# Designing a minibinder against a cytochrome P460 family protein

The target was a cytochrome P460 family protein from an unclassified Cognatiyoonia.

Target sequence: MNLWLVALLGTAFTATLVWAQGLESTDRYGTSFVKYAQVDRTDGTYRRMLTTPDVLDAAQSGQPLPDGTRILMETYYRPGELSTVFHEQKVDGRWEYGSFDGQGDVRLDTRPQASCLSCHSRAAETDFTFTKPALDAALDMGEITLSCDRSGRRPCTLSTYRVSVAD

Starting binder sequence: QKSIESQIAAIKRLIAHAKAKAGTGLPSVVLFNQIILADLKKVLKRAEREEGPNSPNAKEVRRLYKKAQKMLKEAEKRVAERAKRN

Computed backbone of the complex, before any changes:
């Protein structure tokens, strides 16, 4: 087997594991992102949590996420209407934050990083990622729906997330 | 699709991590235990459907569910205690 076939098999293996779990994926953002959780709010709005297949494979409970990790939060204020996409990316051991319009003309927003970091510092125990407990389990157990008893634009914290039981 | 035995093994690893963190009083331990309970419920329904309500896997999952319920209660107590100290 030549080197090209081995390289393709390695990439296909990771994608196959994601498919075998039935995890939803998208290529909307220029590379493959996989939905690992949904967060439902009391006002009927929701968030979809996505990361890349290699991050799902590398994630371990109690360990920080690897350098280069990208996590997306897709916001939906109306069913099916993608709004702002928020992202965090780990660069040289530090999380960087941004947002962009989800309607297709994507450009990175340079919104103030200090305000994003201040809120995310409440998730330091989960590597500055509020949904990390769901991310860590997703490759083995599939995606999970979380609920948050906040409404509107109010931020959820580790103490406000609950697990919705899926049938 | 992963086997029921593989899913049980994965949940046991999650339980072990939750036990290691049980004394910290961190809110993430509460959420993690809730996820464990939700996952156990999914696997129980699958085991009962595919292997029967009295199958060895269904019995093992019920045993783990009772254990995880106790762990969740302890985690909630620890979070409340930590919040009072702050």
């Amino acid at each position: 087997m030549n080197l090209w076939l081995v390289a393709l098999l390695g990439t296909a293996f990771t994608a196959t594991l994601v498919w075998a779990q039935g995890l939803e994926s998208t290529d909307r953002y220029g590379t493959s992102f996989v939905k690992y959780a949904q967060v439902d709010r009391t006002d009927g709005t929701y968030r979809r949590m996505l990361t890349t297949p290699d991050v799902l494979d590398a994630a371990q409970s109690g360990q920080p996420l690897p350098d280069g990790t990208r996590i997306l939060m897709e916001t939906y204020y109306r069913p099916g209407e993608l709004s702002t996409v928020f992202h965090e990316q780990k660069v040289d051991g530090r999380w960087e934050y941004g947002s962009f319009d989800g309607q297709g003309d994507v450009r990175l927003d340079t919104r103030p990083q200090a305000s994003c970091l201040s809120c995310h510092s409440r998730a330091a125990e989960t590597d500055f990622t509020f949904t990390k407990p769901a991310l860590d389990a997703a490759l083995d157990m599939g995606e999970i729906t979380l609920s948050c008893d906040r409404s509107g634009r109010r931020p959820c914290t580790l103490s406000t997330y609950r697990v919705s039981v899926a049938d | 699709q992963k086997s029921i035995e593989s899913q049980i093994a994965a949940i046991k690893r999650l339980i072990a991590h939750a036990k290691a963190k049980a004394g910290t009083g961190l809110p993430s331990v509460v959420l993690f235990n809730q996820i464990i309970l939700a996952d156990l419920k999914k696997v129980l329904k699958r085991a009962e459907r595919e292997e029967g309500p009295n199958s060895p896997n269904a019995k093992e999952v019920r045993r783990l569910y009772k254990k995880a319920q106790k762990m969740l209660k302890e985690a909630e107590k620890r979070v409340a205690e930590r919040a009072k100290r702050n």

All structures and outcomes below were computed predictions rather than laboratory measurements.

## Variant 1

With Gln1 to Asn, Lys2 to Leu and Lys42 to Val, the binder was predicted to bind worse than the starting design, the first baseline. Originally, Gln1 grazed target Ala20, Lys2 formed a salt bridge with target Asp140, and Lys42 in helix 2 hydrogen-bonded to the target's Glu143 backbone. The variant could not be placed reliably, perhaps because neither leucine nor valine can make lysine's polar contacts.

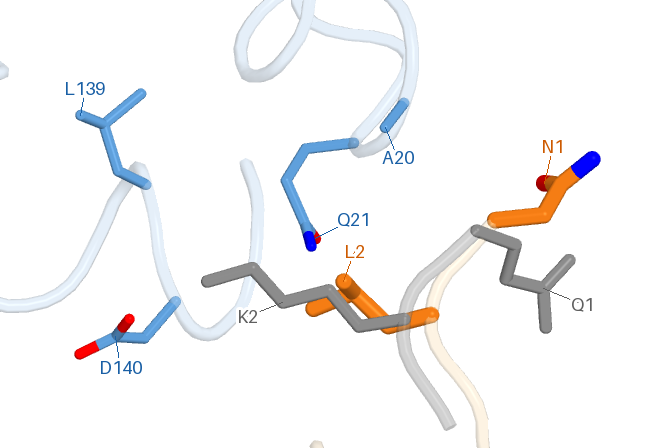
Lys2 to Leu and Gln1 to Asn near target Ala20 and Asp140, with old side chains gray, new ones orange and target residues blue. These views use one predicted model apiece and draw its polar contacts as dashes; the text goes by what most predictions agree on, which may be fewer bonds.

## Variant 2

Swapping in Leu26 to Ile and Lys45 to Glu gave a weaker predicted binder. Loop residue Leu26 had rested against target Glu125, and Lys45 in helix 2 had paired with target Asp167. No dependable binding position emerged. Glutamate may have repelled that aspartate, though its effect was not isolated.

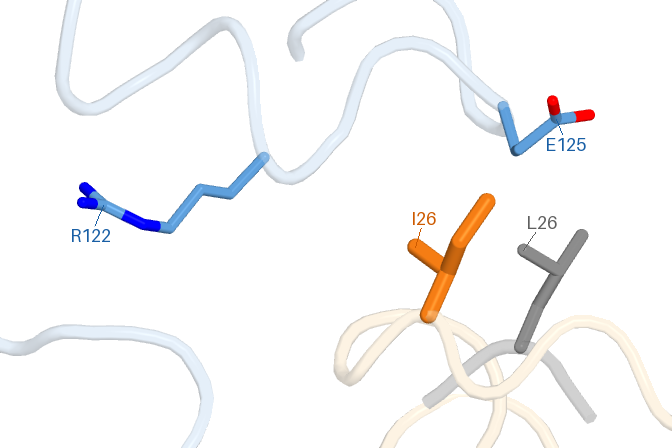
Leu26 to Ile near target Arg122 and Glu125.

## Variant 3

Set against the baseline, Lys2 to Tyr, Gln34 to Asn and Lys42 to Tyr gave inferior predicted binding. The lysines that reached target Asp140 and Glu143 were again removed, and Gln34, which touched target Val163 from helix 2, was shortened. The complex was too uncertain to reveal new contacts.

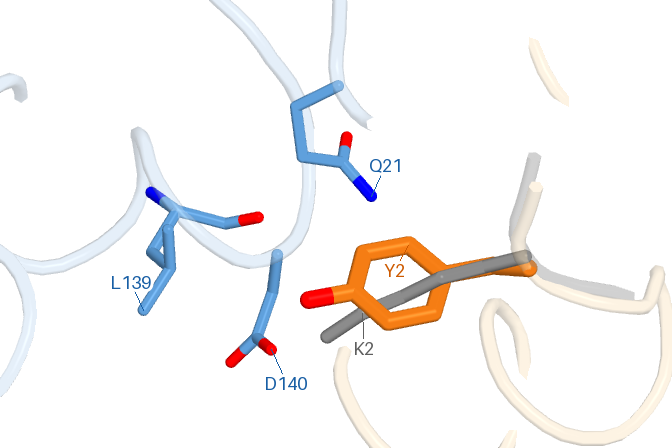
Lys2 to Tyr, overlaid on the baseline pose, near target Gln21, Leu139 and Asp140.

## Variant 4

In simulations, the variant with Leu26 to Ala and Ile35 to Leu was predicted to bind less favorably than the baseline. Leu26 had touched target Glu125, while Ile35 in helix 2 sat against target Pro133, Ala134 and Ile144. Trimming one side chain or rebranching the other may have loosened the fit, but the variant's placement was unresolved.

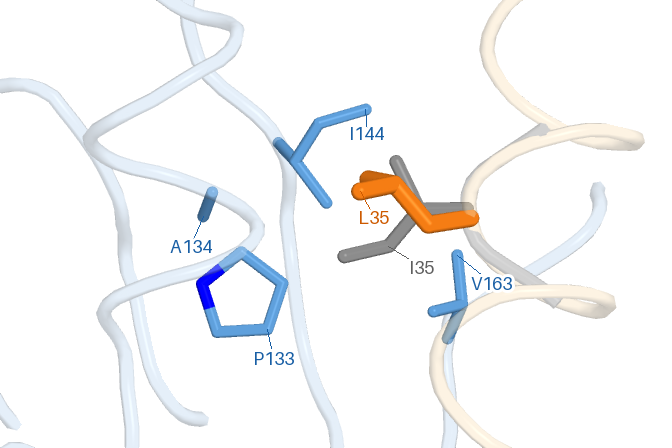
Ile35 to Leu near target Pro133, Ala134, Ile144 and Val163.

## Variant 5

Ala10 to Phe with Asp39 to Leu was expected to bind more tightly than the baseline. In helix 1, Ala10 had touched target Asp140, and phenylalanine also reached target Ala137. In helix 2, Asp39 had lain against target Met141, whereas leucine covered target Ala137, Met141 and Ile144. Together they plausibly matched this nonpolar patch better and avoided burying a charge. Both were carried forward.

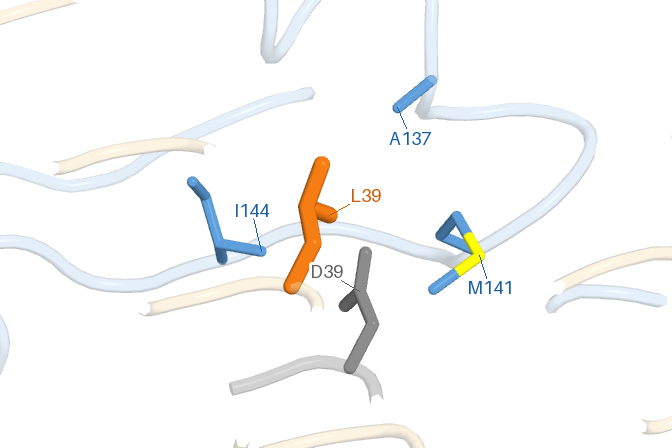
Asp39 to Leu near target Ala137, Met141 and Ile144.

## Variant 6

Lys67 to Glu was a probable wash for predicted binding. Neither side chain made lasting contact with the target from helix 3, which may explain why reversing the charge mattered little. The baseline kept lysine.

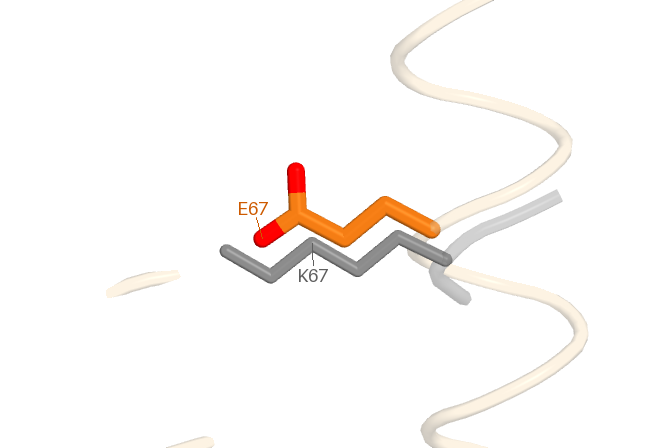
Lys67 to Glu, with no target residue close enough to draw.

## Variant 7

As for Lys42 to Trp, the binder ended up with far worse predicted binding. Lysine had hydrogen-bonded to the target backbone at Met141 and Glu143, and with tryptophan no trustworthy complex formed. A flexible amine probably suited these backbone carbonyls better than a bulky ring, consistent with the earlier valine and tyrosine variants.

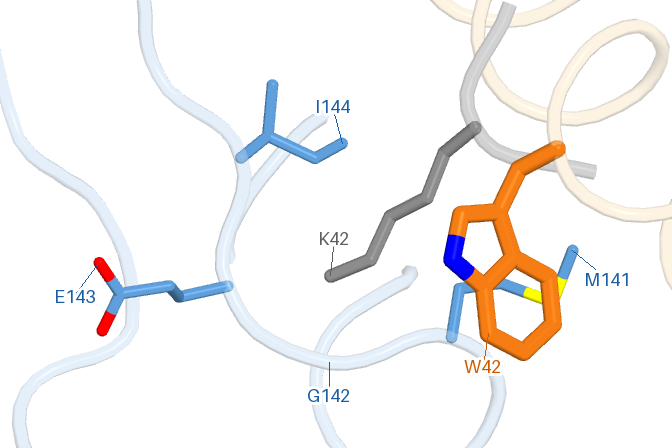
Lys42 to Trp near target Met141, Gly142, Glu143 and Ile144.

## Variant 8

Swapping in Ile11 to Val, Leu37 to Ile and Ala38 to Arg gave a stronger predicted binder. The first two preserved their contacts with target Met141 and Val163, respectively. In helix 2, Ala38 had touched target Val163, while arginine reached target Ile144 and Asp167 and hydrogen-bonded to the target's Thr145 backbone. That reach may have helped, but it was not tested alone. All three entered the baseline.

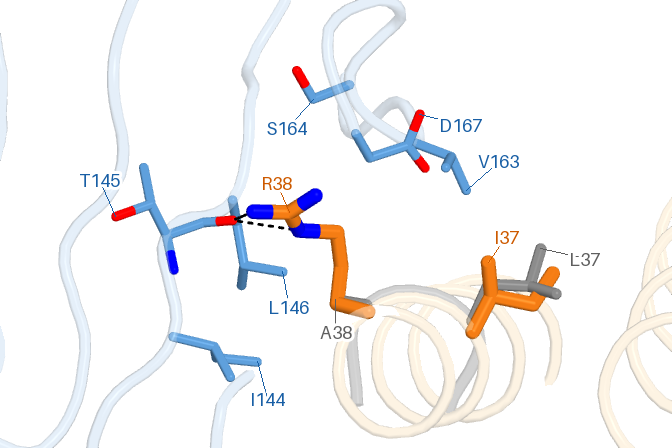
Ala38 to Arg and Leu37 to Ile near target Ile144, Thr145, Val163 and Asp167.

## Variant 9

Against this baseline, Gln7 to Arg, Ile37 to Gln and Arg38 to His proved inferior in predicted binding. Position 7 in helix 1 kept its contacts with target Asp140 and Met141, but Gln37 let go of target Val163. His38 touched target Ile144 and Val163 without arginine's backbone hydrogen bond. Either loss could have contributed.

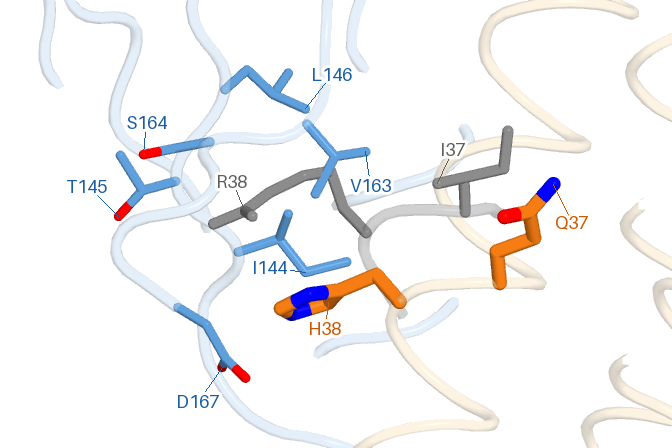
Arg38 to His and Ile37 to Gln near target Ile144, Thr145 and Val163.

## Variant 10

In simulations, the variant with Gln1 to Phe, Phe10 to Trp and Leu14 to Met was predicted to bind far less favorably. Gln1 and Leu14 had only skimmed the target, while Phe10 lay against target Asp136, Ala137 and Asp140. Tryptophan may have been too large there, but with three replacements and no reliable structure, the cause remained open.

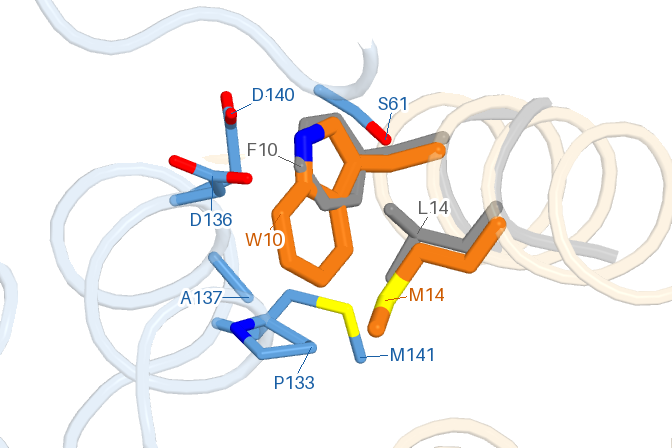
Phe10 to Trp and Leu14 to Met, overlaid on the baseline pose, near target Ser61, Asp136, Ala137 and Asp140.

## Variant 11

Gln34 to Lys was expected to bind far more tightly than the baseline. Glutamine had hydrogen-bonded to the target's Tyr161 backbone and touched target Arg162 and Val163. Lysine kept that bond and the valine contact, and also bonded to the target's Ser159 backbone. Its longer, charged side chain seemed well suited to bridging backbone carbonyls. Nearby, binder Pro27 gained contacts with target Thr157 and Ser159. The replacement was carried forward.

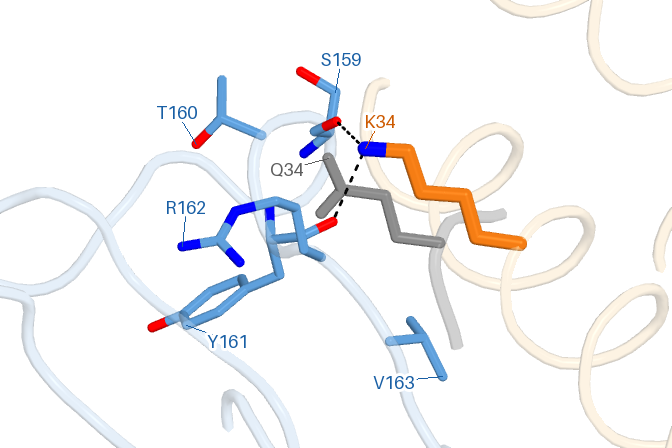
Gln34 to Lys near target Ser159, Tyr161 and Val163.

## Variant 12

Leu31 to Met was a probable large impairment to predicted binding. Leucine in helix 2 had rested on target Leu158, and methionine additionally reached target Pro133, Leu146 and Tyr161. Contacts elsewhere were lost, including binder Pro27 with target Thr157, but the contacts did not clearly explain so large a drop.

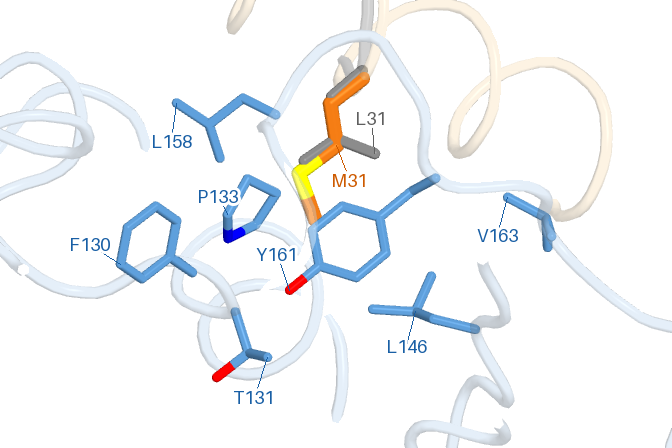
Leu31 to Met near target Pro133, Leu146, Leu158 and Tyr161.

## Variant 13

With Lys45 to Trp, the binder ended up binding worse in the prediction. The salt bridge to target Asp167 gave way to a glancing touch. Together with the earlier glutamate variant, this suggested that positive charge mattered here.

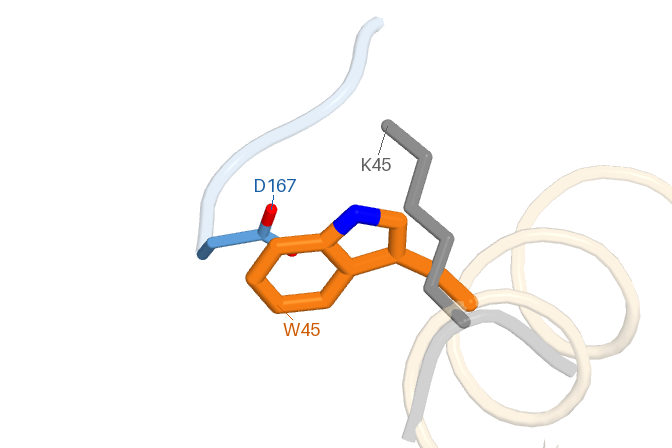
Lys45 to Trp near target Asp167.

## Variant 14

Swapping in Gln1 to Ala, Leu14 to Gln and Lys34 to Asp left a weaker predicted binder. Position 1 stayed marginal, and Gln14 in helix 1 gained a hydrogen bond to target Ser61. Asp34 formed a salt bridge with target Arg162 and bonded to the target's Val163 backbone, but lost lysine's bonds to target Ser159 and Tyr161. The new polar contacts apparently did not compensate.

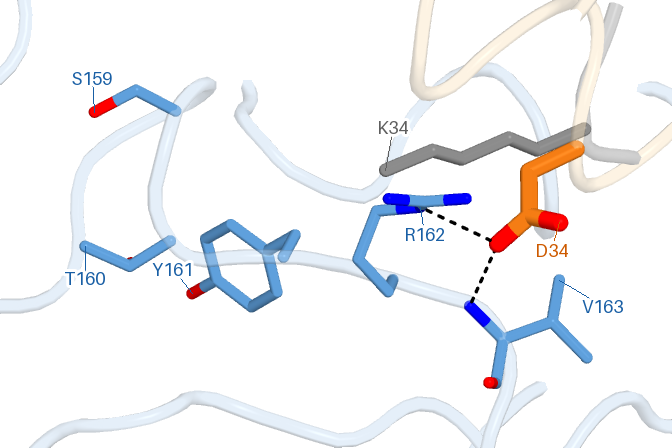
Lys34 to Asp near target Ser159, Tyr161, Arg162 and Val163.

## Variant 15

Set against the baseline, Ile35 to Leu with Leu39 to Met showed far inferior predicted binding. Position 35 kept target Pro133 but traded target Val163 for Leu146. Position 39 spread from target Met141 to Ala137 and Ile144 as well, and the binder shifted on the target. Both variants containing Leu35 fared poorly, hinting that isoleucine's shape mattered, although neither isolated it.

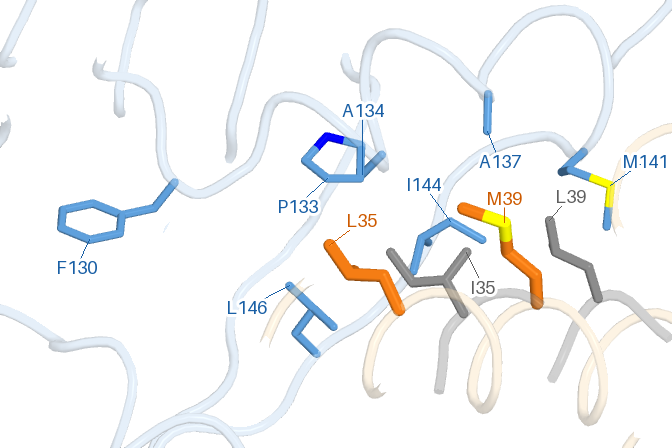
Ile35 to Leu and Leu39 to Met near target Pro133, Ala137, Met141 and Leu146.

## Variant 16

In simulations, the Val11 to Arg variant was predicted to bind less favorably. Valine in helix 1 had brushed target Met141, whereas arginine formed a salt bridge with target Asp140. Binder Lys2 and Gln7 both lost their bonds to that aspartate, suggesting that arginine displaced its existing partners.

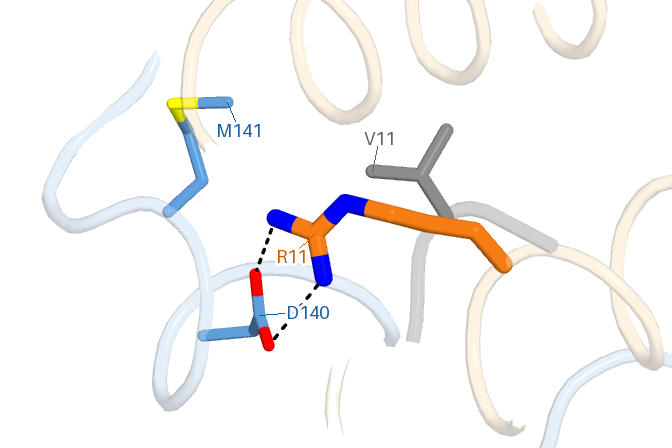
Val11 to Arg near target Asp140 and Met141.

## Variant 17

The variant with Lys2 to Glu, Phe32 to Arg and Lys34 to Leu was expected to bind far more weakly. Glu2 put a like charge beside target Asp140 in place of a salt bridge. Position 32 in helix 2 exchanged packing against target Thr126 and Pro133 for a salt bridge with target Glu125. Leu34 touched target Arg162 and Val163 but could not make lysine's hydrogen bonds. Any of these could have hurt.

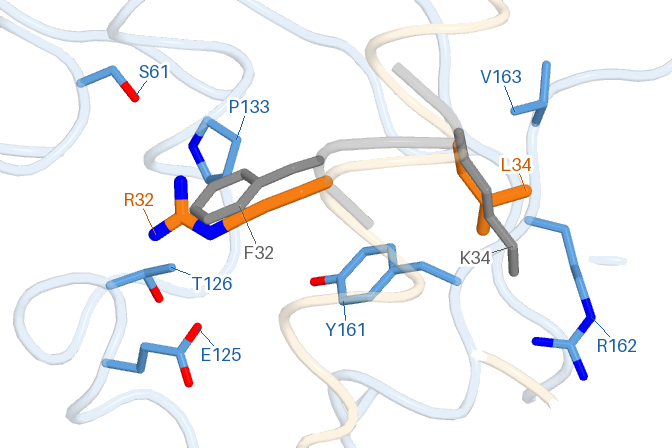
Lys34 to Leu and Phe32 to Arg near target Glu125, Pro133, Tyr161 and Val163.

## The final design

Variant 11 was the best overall and was predicted to bind far better than the start, with a confidently modelled interface. It carried Ala10 to Phe, Ile11 to Val, Gln34 to Lys, Leu37 to Ile, Ala38 to Arg and Asp39 to Leu.

Final binder sequence: QKSIESQIAFVKRLIAHAKAKAGTGLPSVVLFNKIIIRLLKKVLKRAEREEGPNSPNAKEVRRLYKKAQKMLKEAEKRVAERAKRN

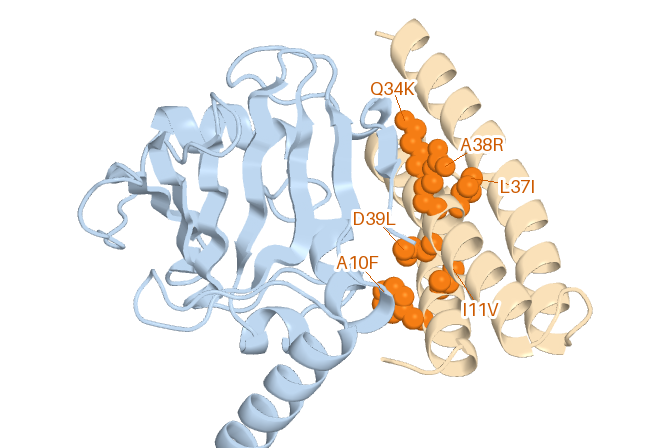
The final complex, with the target pale blue, the binder pale orange and side chains that differ from the start as orange spheres.

## What the predictions favored

Helix 2 carried most of the interface, and the predictions favored long, positive side chains there that bonded to the target backbone. Binder Lys34 reached target Ser159 and Tyr161, and binder Lys42 reached target Met141 and Ala166, with single replacements supporting both choices. Binder Arg38, bonded to target Val163, had less direct support. Binder Lys45 and Lys2 supplied salt bridges to target Asp167 and Asp140, respectively.

The favored nonpolar side chains were binder Phe10 and Leu39 around target Met141, binder Phe32 and Ile35 on target Pro133, and binder Leu31 on target Leu158.

The predictions argued against tryptophan at binder positions 42 and 45, methionine at 31 and arginine at 11. Less certainly, they disfavored leucine at 35, tryptophan at 10 and replacing Lys2 or Lys34. New contacts, even salt bridges, were often a poor trade when they displaced established hydrogen bonds to the target backbone.